Interviewer: What surface does the binder cover?

Designer: A largely hydrophobic patch of strands and adjoining loops on the WD repeat-containing protein 54 beta-propeller domain-containing protein of Hemiselmis andersenii. All structures and binding effects here come from computation, not experiment.

Interviewer: The target sequence is: MRAPGECITAVRLRANLCIASTVLGKIFIFNVDSRAIIADIQAHARACAAIAIHPLNLVIASVSEDTHWVVWNLDRVEKQEIEAIASGTVKDKMLCGVSFTGERGKDLHLAAFDSEYIFHLEGDPVPG

The starting binder, a nanobody, is: QVQLVETGGGLVQTGGSLRLSCKASGRISSVLAFGWFRQAPGKERDFVAKIERAFGWTTYADSVKGRFTISRDNASNMVYLLMNNLKPEDTAVYYCAAEVPLRRGGQPLFEFAYWGQGTQVTVSS

Structure prediction before any mutation:
């Protein structure tokens, strides 16, 4: 699958949605059934190197060579309403990998170019 | 239009502990993260800790890692800062702050735009 006019860096699928990131920092979301672009997000200032989809929710994380990570709520994507619901940076690190991990997807792991470490964002404990 | 009110400051001896509380009210749905900042007399305001509202992800300044813990209770809109092993250099006015999205074209930018009045923490030798 190809985003219009741009090189694709990552592709992820969930149900009838195809989510693609590009070297220019954009995220495109396509409806696979209609083959229509339903969202076009200028997410990052530089290449958006990776995307992760939350295991339980229609939520994605994107990471970029601009050192930023962003989490997006896609619950209302069919109405073309996309919200950034969290963001941060790993100082001086160009990010190249992202994954939701842990119980119920509560954590985020980030990978960066030239780093010996995987960065771990630990979420809330499970209630109980 | 987020109001933040800090409580729990006071005088404590070196090595002691203190817990700050912050009550948030108003348009809380727009808040993405809460933070604590501090400002000593004659110094710039410094970042202390931040907690993402949705996932509870935390970030700490190096000077407080291992000693301070930020937490929150989304049901009550409370934010907490537990400060252990306090040192005289922790003396400052502590501010609770709320981070919200900025509208700057297509790229997301987030800023701590709402601030409490501050609460004094004094750590005696």
């Amino acid at each position: 699958m190809r985003a219009p006019g741009e090189c694709i860096t990552a592709v992820r699928l969930r149900a009838n949605l195809c989510i693609a990131s590009t070297v220019l920092g954009k995220i495109f979301i396509f409806n696979v059934d209609s083959r229509a672009i339903i969202a076009d997000i200028q997410a990052h200032a530089r290449a958006c190197a990776a995307i992760a989809i939350h295991p339980l929710n229609l939520v994605i994380a994107s990471v970029s060579e601009d050192t930023h990570w962003v989490v997006w709520n896609l619950d209302r994507v069919e109405k073309q309403e996309i919200e950034a619901i969290a963001s941060g940076t790993v100082k001086d690190k160009m990010l190249c990998g992202v994954s939701f991990t842990g119980e119920r997807g509560k954590d985020l792991h980030l990978a960066a170019f030239d780093s010996e470490y995987i960065f771990h964002l630990e979420g809330d404990p499970v209630p109980g | 239009q987020v109001q933040l009110v800090e409580t729990g400051g006071g005088l404590v001896q070196t090595g002691g502990s203190l817990r700050l509380s912050c009550k948030a009210s108003g348009r809380i749905s727009s808040v993405l993260a809460f933070g604590w900042f501090r400002q000593a007399p004659g110094k710039e305001r410094d970042f202390v800790a931040k907690i993402e509202r949705a996932f509870g992800w935390t970030t700490y300044a190096d000077s407080v890692k291992g000693r301070f813990t930020i937490s929150r209770d989304n049901a009550s809109n409370m934010v907490y800062l537990l400060m252990n092993n306090l040192k005289p250099e922790d003396t400052a006015v502590y501010y609770c702050a709320a981070e919200v999205p900025l509208r700057r074209g297509g790229q997301p930018l987030f800023e701590f735009a709402y601030w409490g009045q501050g609460t004094q923490v004094t750590v005696s030798s």

Numbering runs sequentially along each chain, with no antibody scheme. What happens with p.Glu52Gln, p.Pro108Asp and p.Phe110Trp in the binder?

Designer: In CDR2, Glu52 grazes the target's Trp69, Ala86 and Ser87. In CDR3, Pro108 rests on target Ala43, Val70 and Trp72, and Phe110 on Ala84, Ala86 and Ser87. This mutant ranks worse than the parent, meaning the best design so far, and is dropped. It has no reliable modelled pose. Placing a charge against nonpolar residues may be costly, but no mutation is isolated.

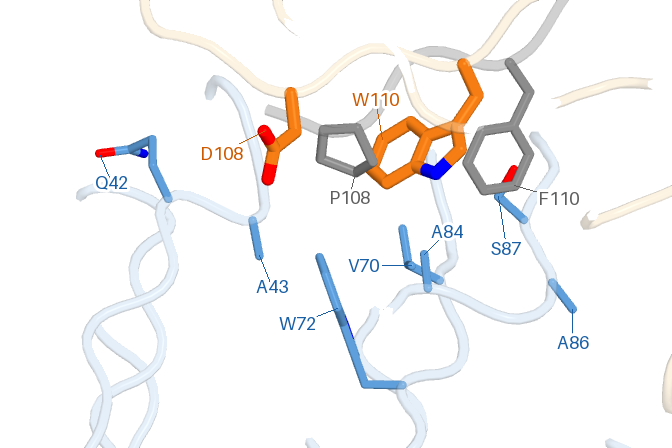
The p.Phe110Trp and p.Pro108Asp mutations, old side chains gray and new ones orange, with target Val70, Trp72 and Ala84 in blue. Only one of the repeated predictions is pictured each time, with dashes for its possible hydrogen bonds; the text counts only contacts that most of the models share.

Interviewer: What about p.Arg103Tyr?

Designer: Arg103, in CDR3, has no lasting contact with the target. Computed binding goes up sharply, and this mutant becomes the parent. Tyr103 only brushes target Ala84. Elsewhere, binder Leu32 gains target Ala86 and binder Phe55 gains Ile85 and Ala86, while binder Pro108 loses Val70 and Phe110 loses Ala86. The binder may settle differently, but the tyrosine's own contact hardly explains so large a gain.

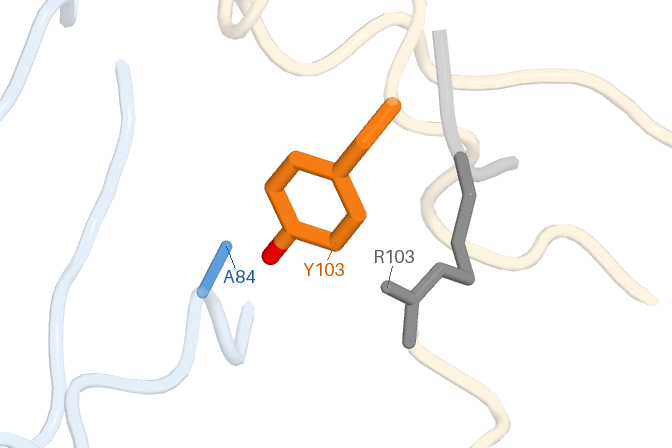
The p.Arg103Tyr mutation beside target Ala84.

Interviewer: How do p.Leu32Lys, p.Tyr103Asp and p.Pro108Ala fare together?

Designer: Leu32, in CDR1, lies against target Ile85 and Ala86, while Tyr103 skims Ala84 and Pro108 meets Trp72. The mutant ranks worse, so the parent stays. Lys32 keeps target Ile85 and forms a salt bridge with Glu83, Asp103 has no steady partner, and Ala108 meets target Val70 and Trp72. Binder Phe55 leaves target Val71, Ile85 and Ala86 for His54. Lost hydrophobic packing may outweigh the salt bridge.

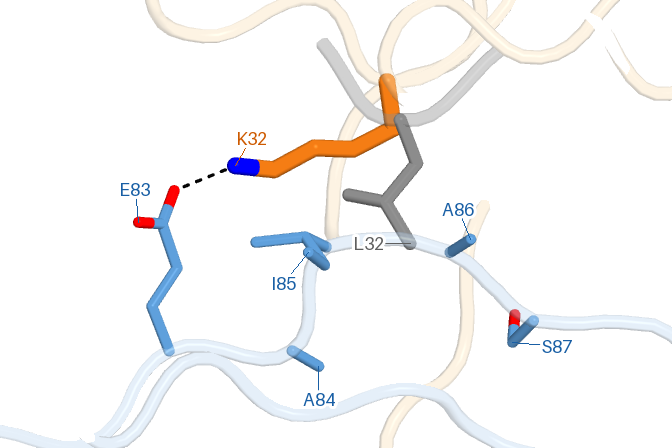
The p.Leu32Lys mutation with target Glu83, Ile85 and Ala86.

Interviewer: And p.Glu52Gln with p.Arg104Ala and p.Gln107Arg?

Designer: Glu52 sits against target Trp69 and Ala86. In CDR3, Arg104 has no stable contact and Gln107 touches target Ala45. The combination is predicted to boost binding, and all three are carried forward. Gln52 keeps its packing and adds a hydrogen bond to the backbone of target Ser87. Ala104 remains unengaged, while Arg107 stretches along target Gln42, Ala43, His44 and Ala45. An amide can donate a hydrogen bond where a carboxylate cannot, which may help, but the credit belongs to the group.

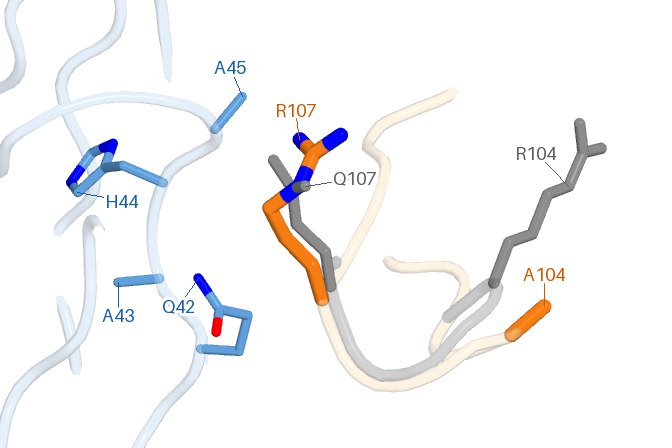
The p.Gln107Arg and p.Arg104Ala mutations with target Gln42 through Ala45.

Interviewer: What does p.Phe55Gln do?

Designer: Phe55, in CDR2, nestles against target Val71, Ile85 and Ala86. Computed binding goes down steeply, and the parent stands. Gln55 trades that packing for a hydrogen bond to the backbone of target Ile85, and binder Leu32 loses target Ala84 and Ala86. A polar amide seems a poor substitute for a ring on this greasy patch.

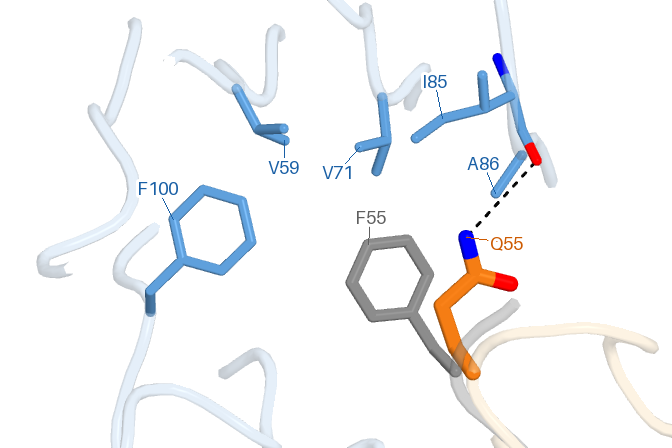
The p.Phe55Gln mutation among target Val71, Ile85, Ala86 and Phe100.

Interviewer: What about p.Gln52Glu, p.Phe55Tyr and p.Tyr103Arg?

Designer: Gln52 contacts target Trp69, Ala86 and Ser87, Phe55 covers the same patch, and Tyr103 lightly touches target Ile82 and Ala84. This mutant ranks far worse and is discarded. Glu52 retains only Ala86, and Arg103 makes no lasting contact. Tyr55 moves to target His54, with a backbone hydrogen bond to Asp124. Its hydroxyl may suit the patch poorly, but the other mutations undo changes from earlier gains, so the cause is unresolved.

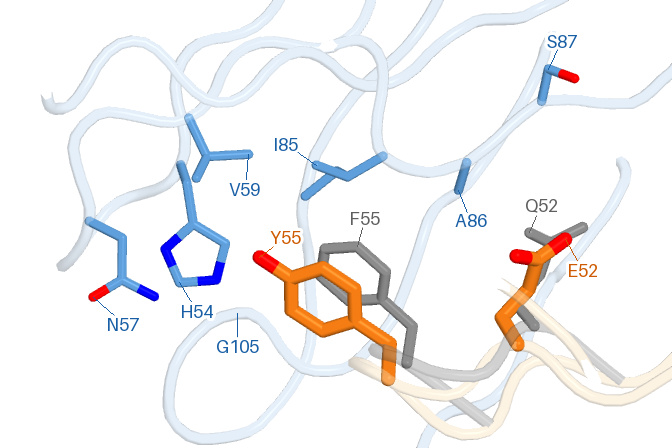
The p.Phe55Tyr and p.Gln52Glu mutations with target His54, Ile85, Ala86 and Ser87.

Interviewer: How does p.Arg107Ser compare?

Designer: Arg107 runs along the target from Gln42 to Ala45. Computed binding is essentially unchanged, and the parent keeps arginine. Ser107 still reaches target Gln42 and His44, and binder Phe55 picks up target Phe100. Neither length nor positive charge appears essential here.

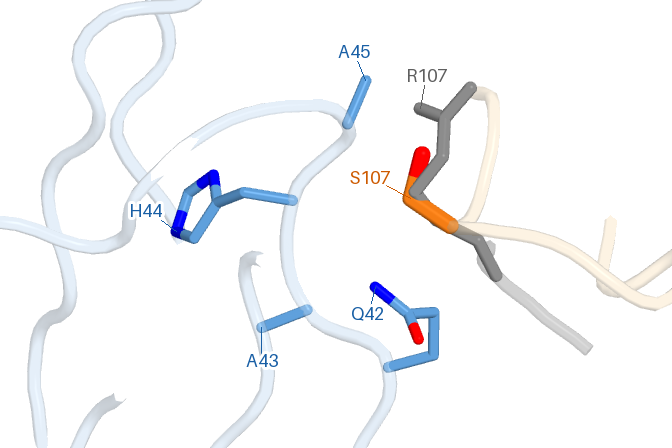
The p.Arg107Ser mutation beside target Gln42, Ala43, His44 and Ala45.

Interviewer: And p.Trp57Tyr?

Designer: Trp57, in CDR2, lies among the target's Trp69, Val71, Phe100, Asp107, Leu108, Leu121 and Glu122, and hydrogen-bonds to the backbone of its Lys106. The mutation is predicted to diminish binding greatly and is not kept. The mutant's placement is too uncertain to assign contacts. Tyrosine is aromatic too, but probably cannot both fill the space of the larger indole and reproduce its hydrogen bond.

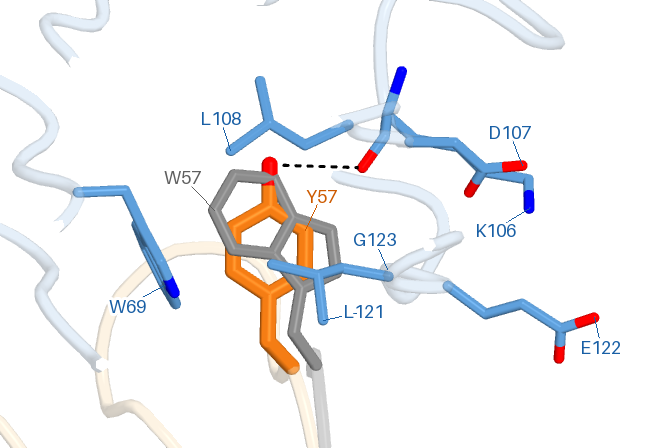
The p.Trp57Tyr mutation with target Trp69, Lys106, Leu108 and Leu121.

Interviewer: What comes of p.Tyr103Val?

Designer: Tyr103 makes only glancing contact with target Ile82 and Ala84. With valine, computed binding goes down, so tyrosine stays. Val103 finds no steady partner. Of the residues tried here, only tyrosine keeps even a light hold on the target, so its ring may matter, though the contacts say little about why.

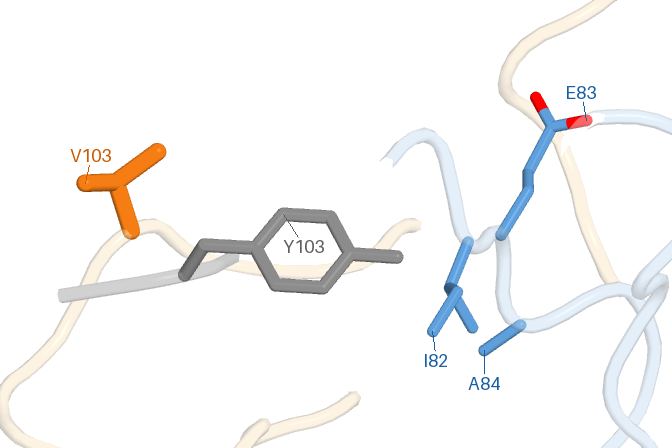
The p.Tyr103Val mutation near target Ile82, Glu83 and Ala84.

Interviewer: What about p.Gln52Tyr?

Designer: Gln52 rests on target Trp69 and Ala86 and bonds to the Ser87 backbone. The mutant ranks far worse, leaving the parent in place. Tyr52 preserves those contacts and also presses against Ser87. However, binder Lys50 loses its own hydrogen bond to that backbone, binder Leu32 loses target Ala84, and binder Phe55 exchanges target Ile85 for His54. The bulky ring plausibly fits at its neighbors' expense.

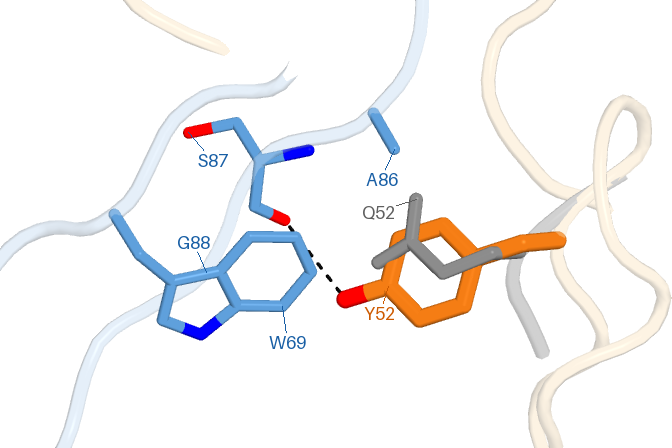
The p.Gln52Tyr mutation with target Trp69, Ala86, Ser87 and Gly88.

Interviewer: How about p.Phe55Asn, p.Gly56Ala and p.Arg107Gly?

Designer: Phe55 covers target Val71, Ile85 and Ala86, its neighbor Gly56 grazes target Glu122 and Asp124, and Arg107 follows target Gln42 through Ala45. Computed binding goes down a long way, and none is retained. No dependable pose emerges. Losing the ring is a likely contributor, given the glutamine result, but adding or removing glycine can also alter a loop's shape.

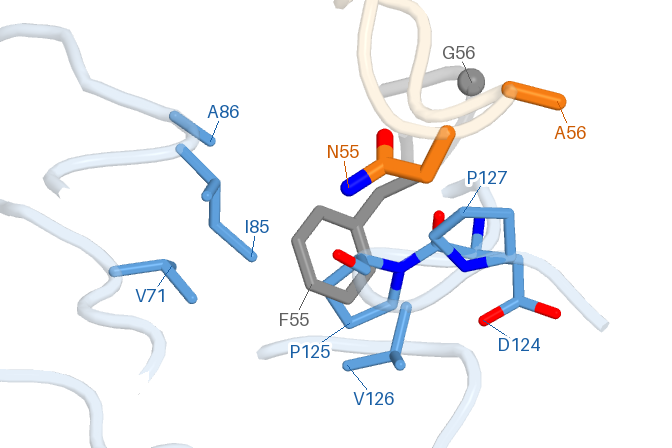
The p.Phe55Asn and p.Gly56Ala mutations with target Val71, Ile85, Ala86 and Asp124.

Interviewer: What does p.Leu32Ile do?

Designer: Leu32 lies along target Ala84, Ile85 and Ala86. This mutant ranks better and becomes the parent. Ile32 contacts just Ile85 and Ala86, so broader contact is not the explanation. Isoleucine branches nearer the backbone and may sit more snugly against this strand.

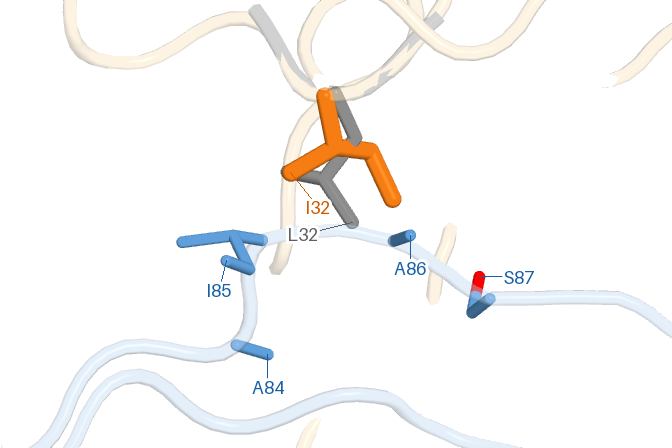
The p.Leu32Ile mutation beside target Ala84, Ile85 and Ala86.

Interviewer: And p.Glu99Asp?

Designer: Glu99, in CDR3, just reaches target Ser87. The mutant ranks about level with the parent, which is retained. Asp99 makes the same faint contact, so shortening this side chain while preserving its charge seems to matter little.

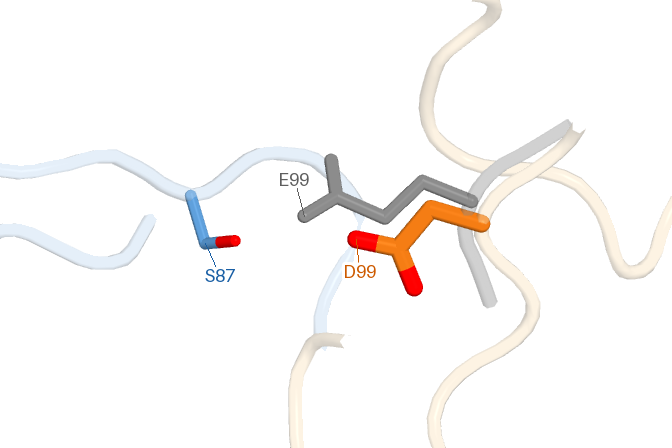
The p.Glu99Asp mutation near target Ser87.

Interviewer: What happens with p.Ile32Tyr?

Designer: Ile32 leans on target Ile85 and Ala86. Tyrosine is predicted to diminish binding severely, so isoleucine remains. The mutant cannot be placed with confidence. A large ring with a hydroxyl may not fit where leucine and isoleucine do.

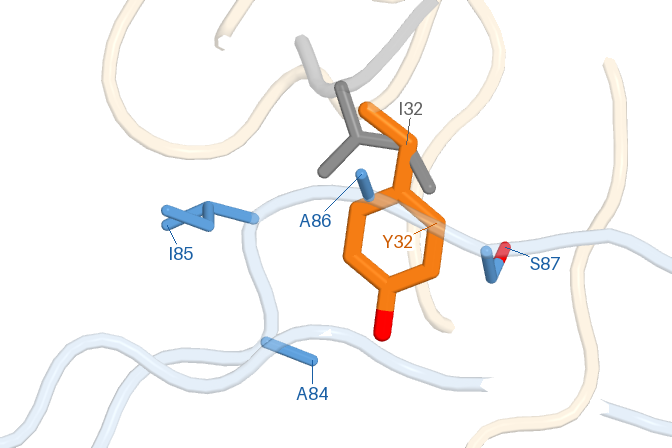
The p.Ile32Tyr mutation with target Ala84 through Ser87.

Interviewer: How does p.Phe55Val fare?

Designer: In this parent, Phe55 contacts target Val71, Ile85, Ala86 and Phe100, and its backbone hydrogen-bonds to that of Asp124. Computed binding goes down heavily, and the mutation is dropped. Val55 merely brushes target Ala86, although binder Ile32 gains Ala84. Hydrophobicity alone appears insufficient, as valine is probably too short to span the patch.

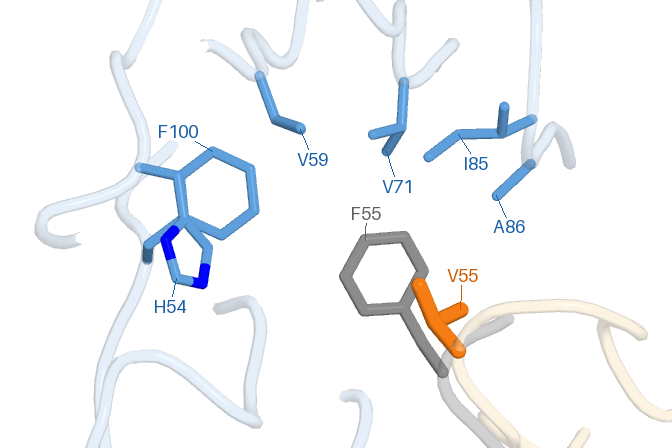
The p.Phe55Val mutation among target Val71, Ile85, Ala86 and Phe100.

Interviewer: What about p.Ala54Leu, p.Phe55Leu and p.Glu99Asp?

Designer: Ala54, in CDR2, skims target Ile85, Phe55 has the contacts just described, and Glu99 grazes target Ser87. The mutant ranks worse, and the parent holds. Leu54 now rests against target Ile85, Leu55 keeps only Val71, and Asp99 still grazes Ser87. Since p.Glu99Asp is neutral alone, the leucines are the likelier cause, perhaps because together they still do not replace the ring.

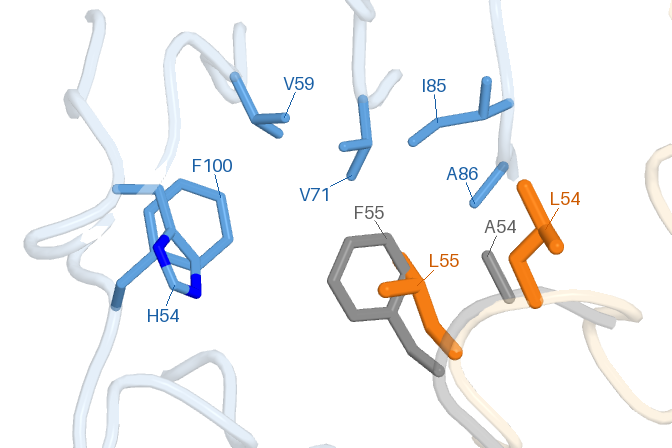
The p.Phe55Leu and p.Ala54Leu mutations with target Val71, Ile85 and Phe100.

Interviewer: Which design is best overall?

Designer: The one carrying p.Leu32Ile, p.Glu52Gln, p.Arg103Tyr, p.Arg104Ala and p.Gln107Arg. It ranks far better than the start, with a confidently predicted interface. Its sequence is: QVQLVETGGGLVQTGGSLRLSCKASGRISSVIAFGWFRQAPGKERDFVAKIQRAFGWTTYADSVKGRFTISRDNASNMVYLLMNNLKPEDTAVYYCAAEVPLYAGGRPLFEFAYWGQGTQVTVSS

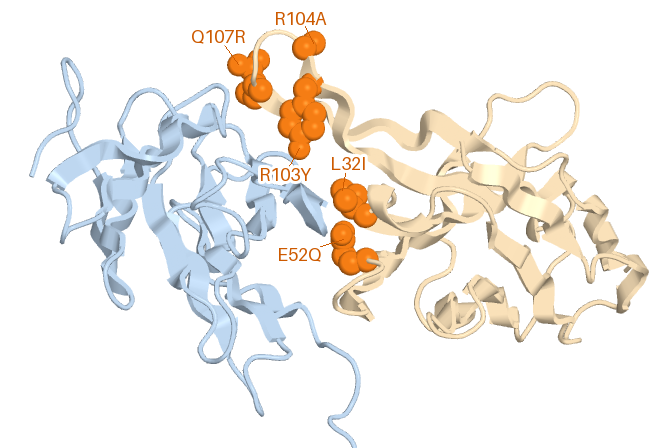
The whole final complex, target pale blue and binder pale orange, with side chains that differ from the start as orange spheres.

Interviewer: So what does this target want from a binder?

Designer: The predictions favor an aromatic core in CDR2, with Trp57 among target Trp69, Leu108 and Leu121, and Phe55 across target Val71, Ile85, Ala86 and Phe100. Beside it, they favor a medium aliphatic residue at binder position 32, preferably isoleucine. Polar contacts surround this core: binder Lys50 and Gln52 bond to the backbone of target Ser87, and the binder's framework Arg72 forms a salt bridge with target Asp124.

In CDR3, tyrosine is favored at 103 despite its light contact. Pro108 covers target Trp72, and Phe110 covers target Val70, Ala84 and Ser87, though neither is mutated alone. Binder position 107 tolerates serine, and 99 tolerates aspartate. The predictions argue against shrinking Trp57, making position 55 smaller or more polar, and putting tyrosine at 32 or 52. They also suggest that a new hydrogen bond or salt bridge is a poor trade when it costs the central hydrophobic packing.